# Side-chain changes in a nanobody designed against UPF0434 protein F2645_08485

A loop methionine, set among aliphatic side chains, marked the largely hydrophobic site on UPF0434 protein F2645_08485 from an Actinomycetes bacterium. The binder was a 114-residue nanobody, numbered sequentially rather than by an antibody scheme. All structures and binding outcomes below were predicted by computation, not measured.

Target sequence: MNIDPALLTILACPEDKGPLWFVESENLLFNPRLQRLYPVIDGIPVMLIQESSAVTDTEAQRLQGIITSQGLNPTF

Starting binder: QVQLVETGGGLVQPGGSLRLSCTASGFPSEDNFRTWYRQAPGKQRELVAVIGYDPRRKNYTDSVRGRFTISRDNTKNMVYLQMNSLKPEDTAVYYCNVLAVESWGQGTQVTVSS

Co-folded model of the target and the binder:
Amino acid sequence: MNIDPALLTILACPEDKGPLWFVESENLLFNPRLQRLYPVIDGIPVMLIQESSAVTDTEAQRLQGIITSQGLNPTF
Amino acid sequence: QVQLVETGGGLVQPGGSLRLSCTASGFPSEDNFRTWYRQAPGKQRELVAVIGYDPRRKNYTDSVRGRFTISRDNTKNMVYLQMNSLKPEDTAVYYCNVLAVESWGQGTQVTVSS
Repeated sequence: MNIDPALLTILACPEDKGPLWFVESENLLFNPRLQRLYPVIDGIPVMLIQESSAVTDTEAQRLQGIITSQGLNPTF
Repeated sequence: QVQLVETGGGLVQPGGSLRLSCTASGFPSEDNFRTWYRQAPGKQRELVAVIGYDPRRKNYTDSVRGRFTISRDNTKNMVYLQMNSLKPEDTAVYYCNVLAVESWGQGTQVTVSS
């Protein structure tokens, strides 16, 4: 089940309230400012800080590369 | 523990209106997203509406845009779905959610008679 596009215009990081990038190929929402990931499970973006994951600088650069190469836009 | 209780469903004729209510407890207040989803028999659960931290930030799935309105009352920790111009395809169990996979209530049945 894919995330509903109507959610993509509304979602904000629960921690810093800033925009997120939905990386569809990885099925996650990425906050590059805090280097945190939020999972999407059965089309539901899990917007809970305690369910988020930190990533290494290397993984953050990899995700930023996907965002750039695919021209992904932030949720706002 | 998050608890969600949906109310306001019922049987209504096409073109009619219903107002659904959702009470939520066991989680912090107005900083959470609130959503309505619905599920018809044999179909996948689908998003209906979302309202954000700022209650002016709302969105709807295309099939209900212009007919349904989501709102919230943070003093009562309530979320509402005003459903106007109801159609038979709106028949489903409606669930409110806080964007969490395991926090579903029993839902409220909406039946639009044909």

Initially, the binder's Phe33 lay against target Ile10, Leu11, Ala12 and Met47, while its Leu99 met Pro45 and Met47. Each step mutated the current lead and was compared with it.

## Step 1

Introducing phenylalanine 33 to leucine (CDR1), glycine 52 to isoleucine (CDR2) and valine 101 to tyrosine (CDR3) decreased predicted affinity. Leu33 kept only Leu11 of its target partners. Ile52 gained target Ile10 and Tyr101 added Asp42, but these contacts apparently did not replace the ring's broad coverage.

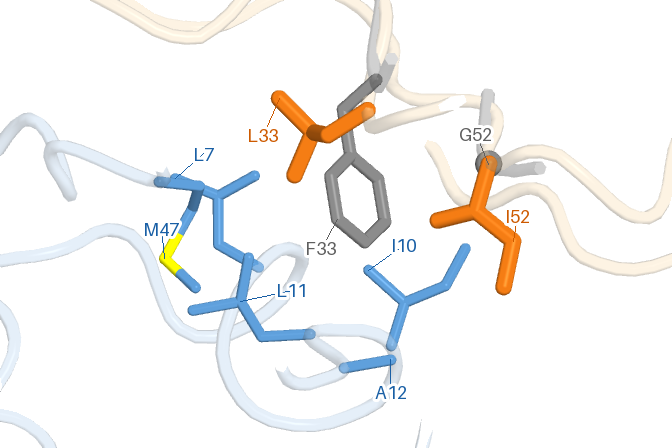
Phenylalanine 33 to leucine and glycine 52 to isoleucine near target Ile10, Leu11 and Met47, with old side chains gray, new ones orange and target residues blue. Throughout, dashed lines are the polar contacts of just the one model drawn; the discussion ignores those that don't recur across predictions.

## Step 2

Threonine 35 to isoleucine (CDR1), lysine 58 to leucine (CDR2) and valine 101 to phenylalanine rendered the binder much less potent in the model. Ile35 reached target Leu7, and position 58 remained peripheral. Phe101 lost valine's hydrophobic contacts with target Ile41 and Ile44, one possible cause.

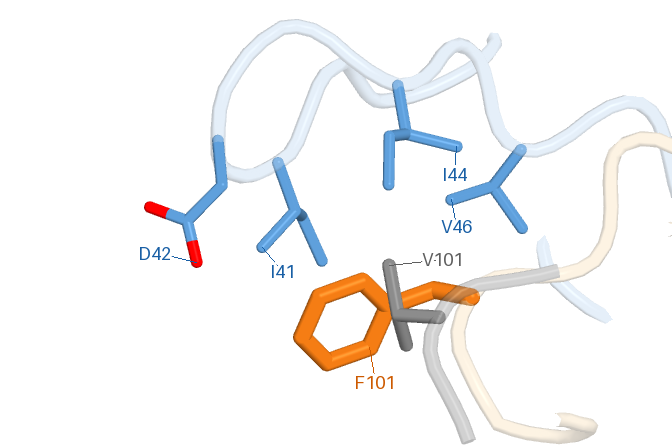
Valine 101 to phenylalanine near target Ile41 and Ile44.

## Step 3

With tyrosine 53 to arginine and arginine 57 to valine in CDR2, plus leucine 99 to threonine in CDR3, the binder ended up far weaker by prediction. The original residues had engaged target Lys17, Thr9, Pro45 and Met47. The variant could not be placed reliably, so its contacts offered no explanation.

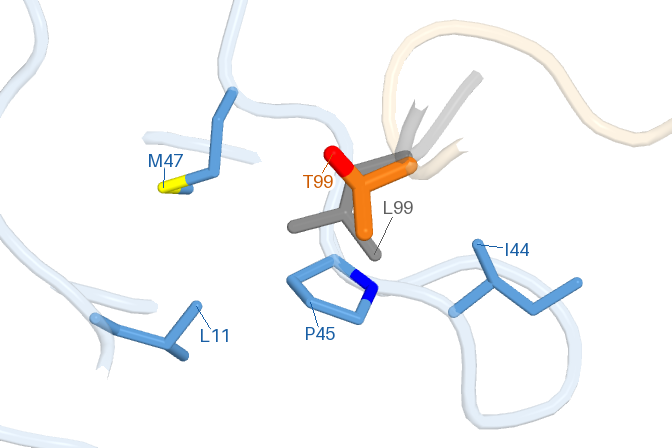
Leucine 99 to threonine near target Pro45 and Met47.

## Step 4

Introducing phenylalanine 33 to arginine, tyrosine 53 to phenylalanine and arginine 57 to phenylalanine sharply decreased computed affinity. The binding arrangement was again uncertain. A charge at position 33 may have been ill suited to the target's nonpolar Ile10, Leu11 and Met47.

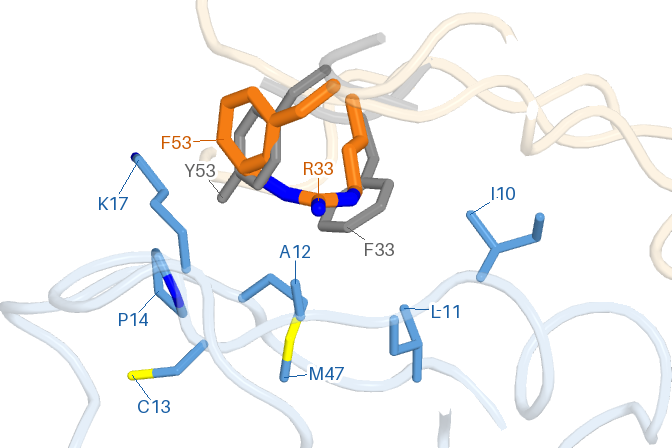
Phenylalanine 33 to arginine and tyrosine 53 to phenylalanine, overlaid on the earlier pose near target Leu11, Lys17 and Met47.

## Step 5

Arginine 57 to isoleucine was predicted to render the binder less potent. A hydrogen bond to the target's Thr9 backbone gave way to packing against Ile10. Binder Phe33 also lost Ala12 and Met47, suggesting an unfavorable shift despite small gains along the target's first helix.

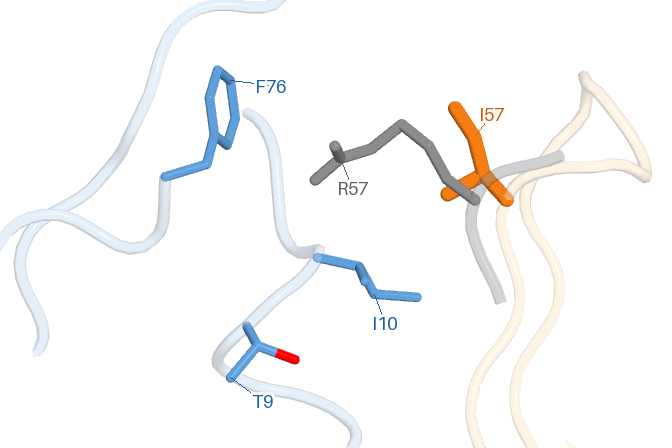
Arginine 57 to isoleucine near target Thr9 and Ile10.

## Step 6

Swapping asparagine 59 to serine in CDR2 gave a weaker predicted binder. Serine preserved the packing and the hydrogen bonds to target Thr9 and the Ala6 backbone, so local contacts did not explain the decline. Elsewhere, binder Glu102 approached target Glu51, a possible repulsion.

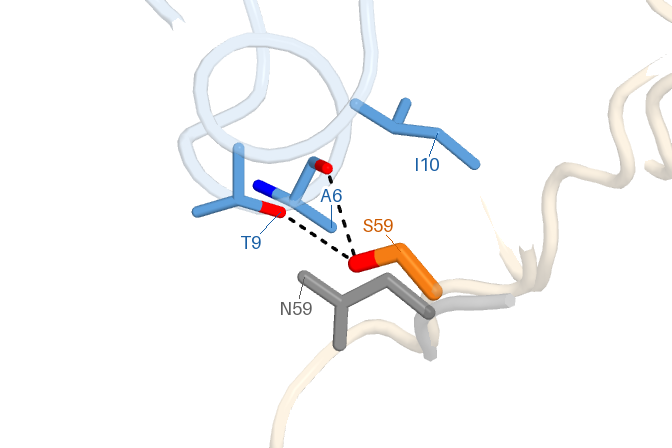
Asparagine 59 to serine near target Ala6, Thr9 and Ile10.

## Step 7

Introducing aspartate 31 to leucine in CDR1 increased predicted affinity. Aspartate had only grazed target Lys17, and leucine made no consistent contact. The neighboring binder Asn32 now met target Pro14, so the benefit may have come indirectly through the loop's position. This variant became the current lead.

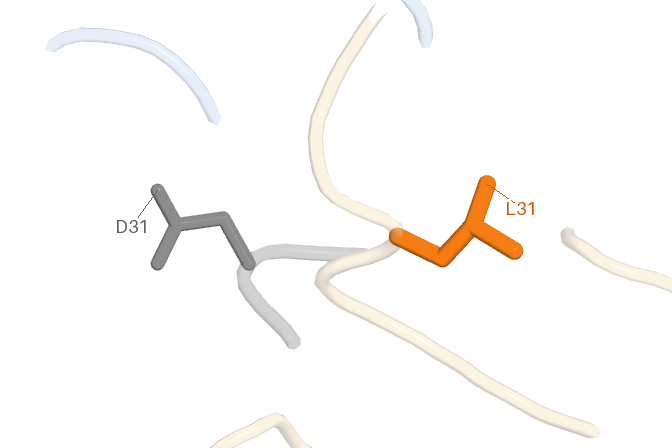
Aspartate 31 to leucine, with the old binder overlaid on the new pose and no target residue near enough to draw.

## Step 8

Asparagine 32 to alanine, phenylalanine 33 to serine and leucine 99 to phenylalanine rendered the binder far less potent in the model. Both shortened CDR1 side chains disengaged from the target. Phe99 added target Leu7 and Leu11, apparently too little to offset that loss.

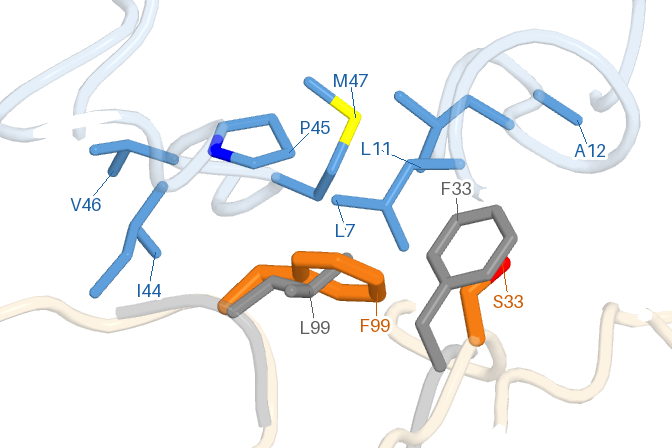
Leucine 99 to phenylalanine and phenylalanine 33 to serine near target Leu7, Leu11 and Met47.

## Step 9

With phenylalanine 33 to tryptophan, the binder ended up weaker by prediction. The larger ring kept the same partners, but binder Asn32 left target Pro14 and binder Arg57 lost its bond to Thr9. The extra bulk may have displaced neighboring loops.

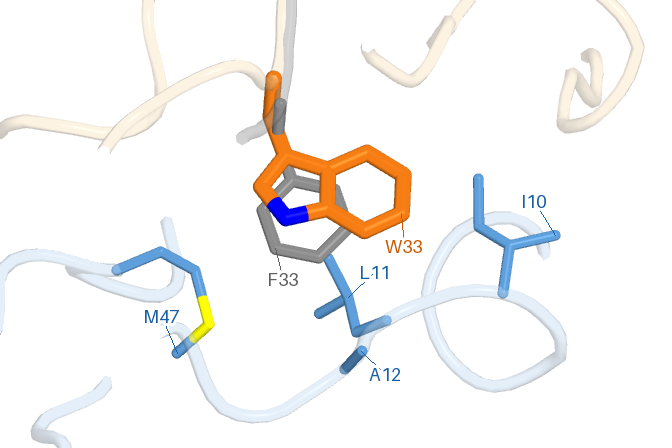
Phenylalanine 33 to tryptophan near target Ile10, Leu11, Ala12 and Met47.

## Step 10

Introducing serine 29 to phenylalanine (CDR1), tyrosine 53 to tryptophan and alanine 100 to glycine (CDR3) increased computed affinity. Phe29 rested on target Gln50, which serine had only brushed. Tyr53 had lacked consistent contact in the current lead, whereas Trp53 covered target Ala12, Pro14 and Lys17. The added aromatic surface plausibly outweighed Gly100's looser contact with target Leu48 and the loss of binder Arg57's hydrogen bond. All three mutations were carried forward.

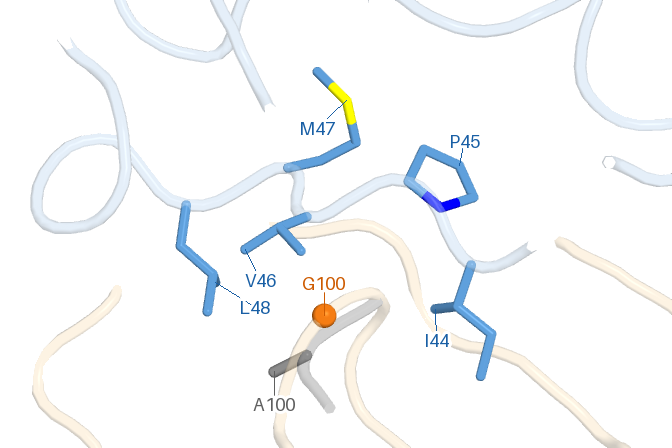
Alanine 100 to glycine near target Ile44, Met47 and Leu48.

## Step 11

Phenylalanine 33 to leucine, leucine 99 to isoleucine and valine 101 to leucine were predicted to render the binder much less potent. Ile99 added target Leu7, while Leu101 made no lasting contact. Leu33 gave up target Ala12 and Met47, and binder Trp53 slipped off Ala12 and Pro14, again suggesting a need for a ring at position 33.

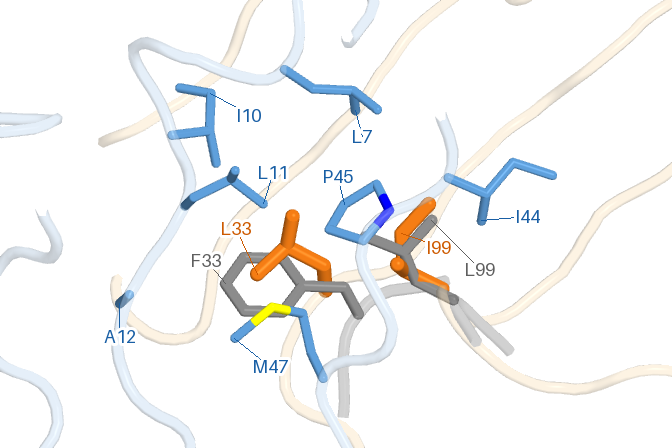
Leucine 99 to isoleucine and phenylalanine 33 to leucine near target Leu7, Ala12 and Met47.

## Step 12

Swapping leucine 99 to threonine, this time alone, gave a far weaker predicted binder. Leucine had pressed against target Pro45 and Met47, which threonine merely skimmed, and binder Phe33 lost Ile10. The shorter, polar side chain probably left this hydrophobic patch underfilled.

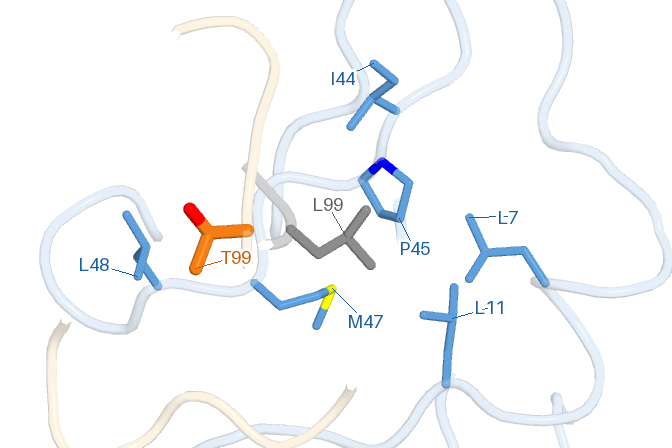
Leucine 99 to threonine near target Ile44, Pro45 and Met47.

## Step 13

Introducing phenylalanine 29 to leucine, arginine 57 to asparagine and valine 101 to leucine left predicted affinity essentially unchanged. Leu29 released target Gln50, Asn57 kept Ile10 but lost Phe76, and position 101 stayed marginal. These peripheral contacts seemed dispensable or offset by other changes. The current lead was retained.

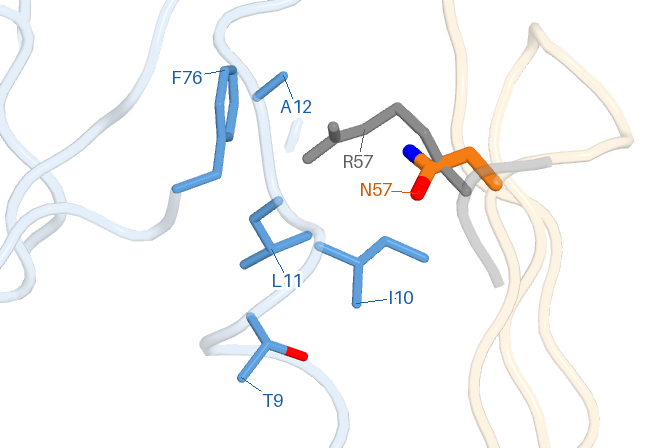
Arginine 57 to asparagine near target Ile10 and Phe76.

## Step 14

Proline 28 to threonine (CDR1), phenylalanine 33 to tyrosine and glycine 52 to asparagine rendered the binder more potent in the model. Tyr33 retained packing on target Ile10, Leu11 and Met47 and added hydrogen bonds to the Ile10 and Ala12 backbone. Thr28 stayed clear of the target, Asn52 only grazed Ile10, and binder Arg57 and Asn59 shed some packing. The hydroxyl was the likeliest contributor, although it was not tested alone. All three mutations were carried forward.

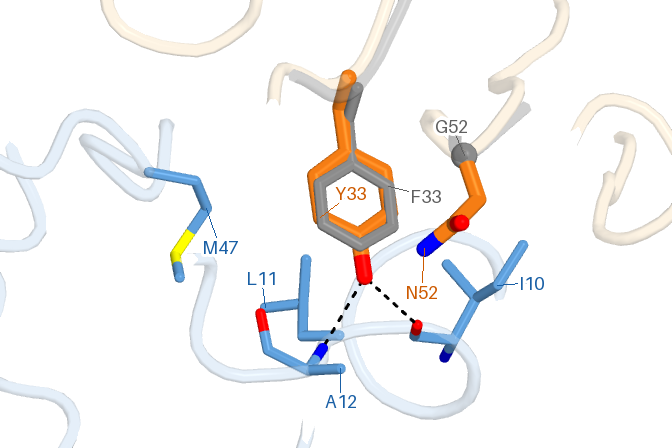
Phenylalanine 33 to tyrosine and glycine 52 to asparagine near target Ile10, Ala12 and Met47.

## Step 15

With asparagine 52 to tyrosine, asparagine 59 to arginine and glycine 100 to isoleucine, the binder ended up far weaker by prediction. No dependable complex emerged. All three side chains grew, so crowding was possible, as was disruption of Asn59's hydrogen bonds to target Ala6 and Thr9.

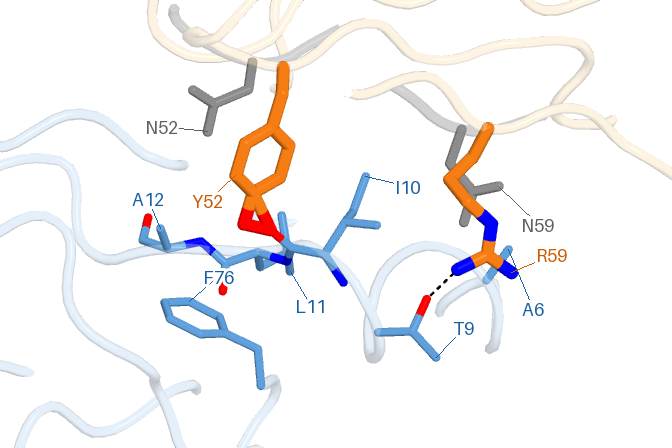
Asparagine 59 to arginine and asparagine 52 to tyrosine near target Ala6, Thr9 and Ile10.

## Step 16

Introducing phenylalanine 29 to leucine, tyrosine 33 to valine and valine 101 to tryptophan greatly decreased computed affinity. Val33 lost tyrosine's hydrogen bonds and packing, and binder Leu31 and Trp53 left target Pro14. Trp101 picked up target Leu48 as Leu29 released it, and binder Asn52 bonded to the Ile10 backbone, but neither gain appeared to replace the ring.

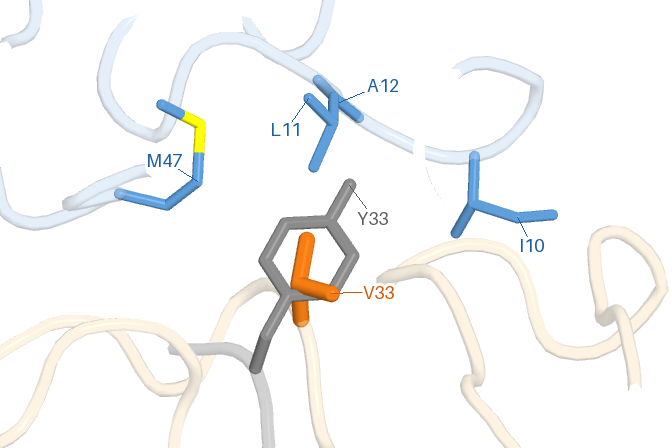
Tyrosine 33 to valine near target Ile10, Leu11, Ala12 and Met47.

## Final design and the target's preferences

The best design came from step 14 and combined Thr28, Phe29, Leu31, Tyr33, Asn52, Trp53 and Gly100. It was predicted to bind far more strongly than the starting nanobody, with a confidently modeled interface.

Final binder: QVQLVETGGGLVQPGGSLRLSCTASGFTFELNYRTWYRQAPGKQRELVAVINWDPRRKNYTDSVRGRFTISRDNTKNMVYLQMNSLKPEDTAVYYCNVLGVESWGQGTQVTVSS

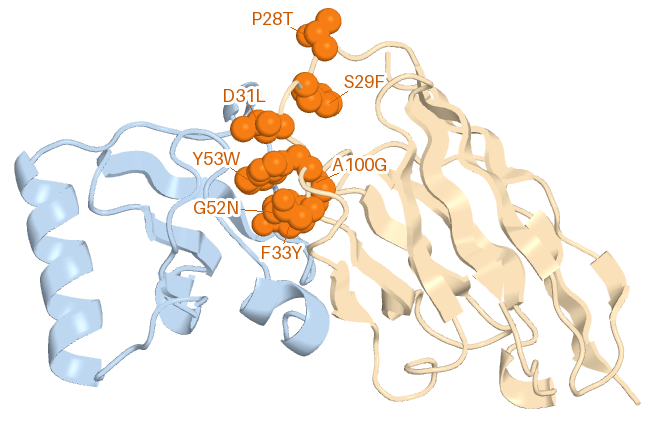
The final complex, with the target pale blue, the binder pale orange and the mutated side chains as orange spheres.

The predictions favored a hydrophobic core built on binder positions 33 and 99. Position 33 suited a six-membered aromatic ring over target Ile10, Leu11 and Met47, with tyrosine also able to bond to the backbone. Position 99 suited leucine against target Leu7, Pro45 and Met47.

Around this core, binder Asn59 hydrogen-bonded to the target's first helix, while binder Leu47 and Val50 packed against it. Leucine was preferred to aspartate at position 31 and lay against target Pro14 in the final model. Trp53 covered target Ala12, Pro14 and Lys17, and Phe29 covered Leu48 and Gln50, although neither was tested alone.

As single mutations, the predictions disfavored tryptophan at 33, isoleucine at 57, serine at 59 and especially threonine at 99. Every combination that removed the aromatic ring at 33 also lowered predicted affinity, even when it gained contacts elsewhere.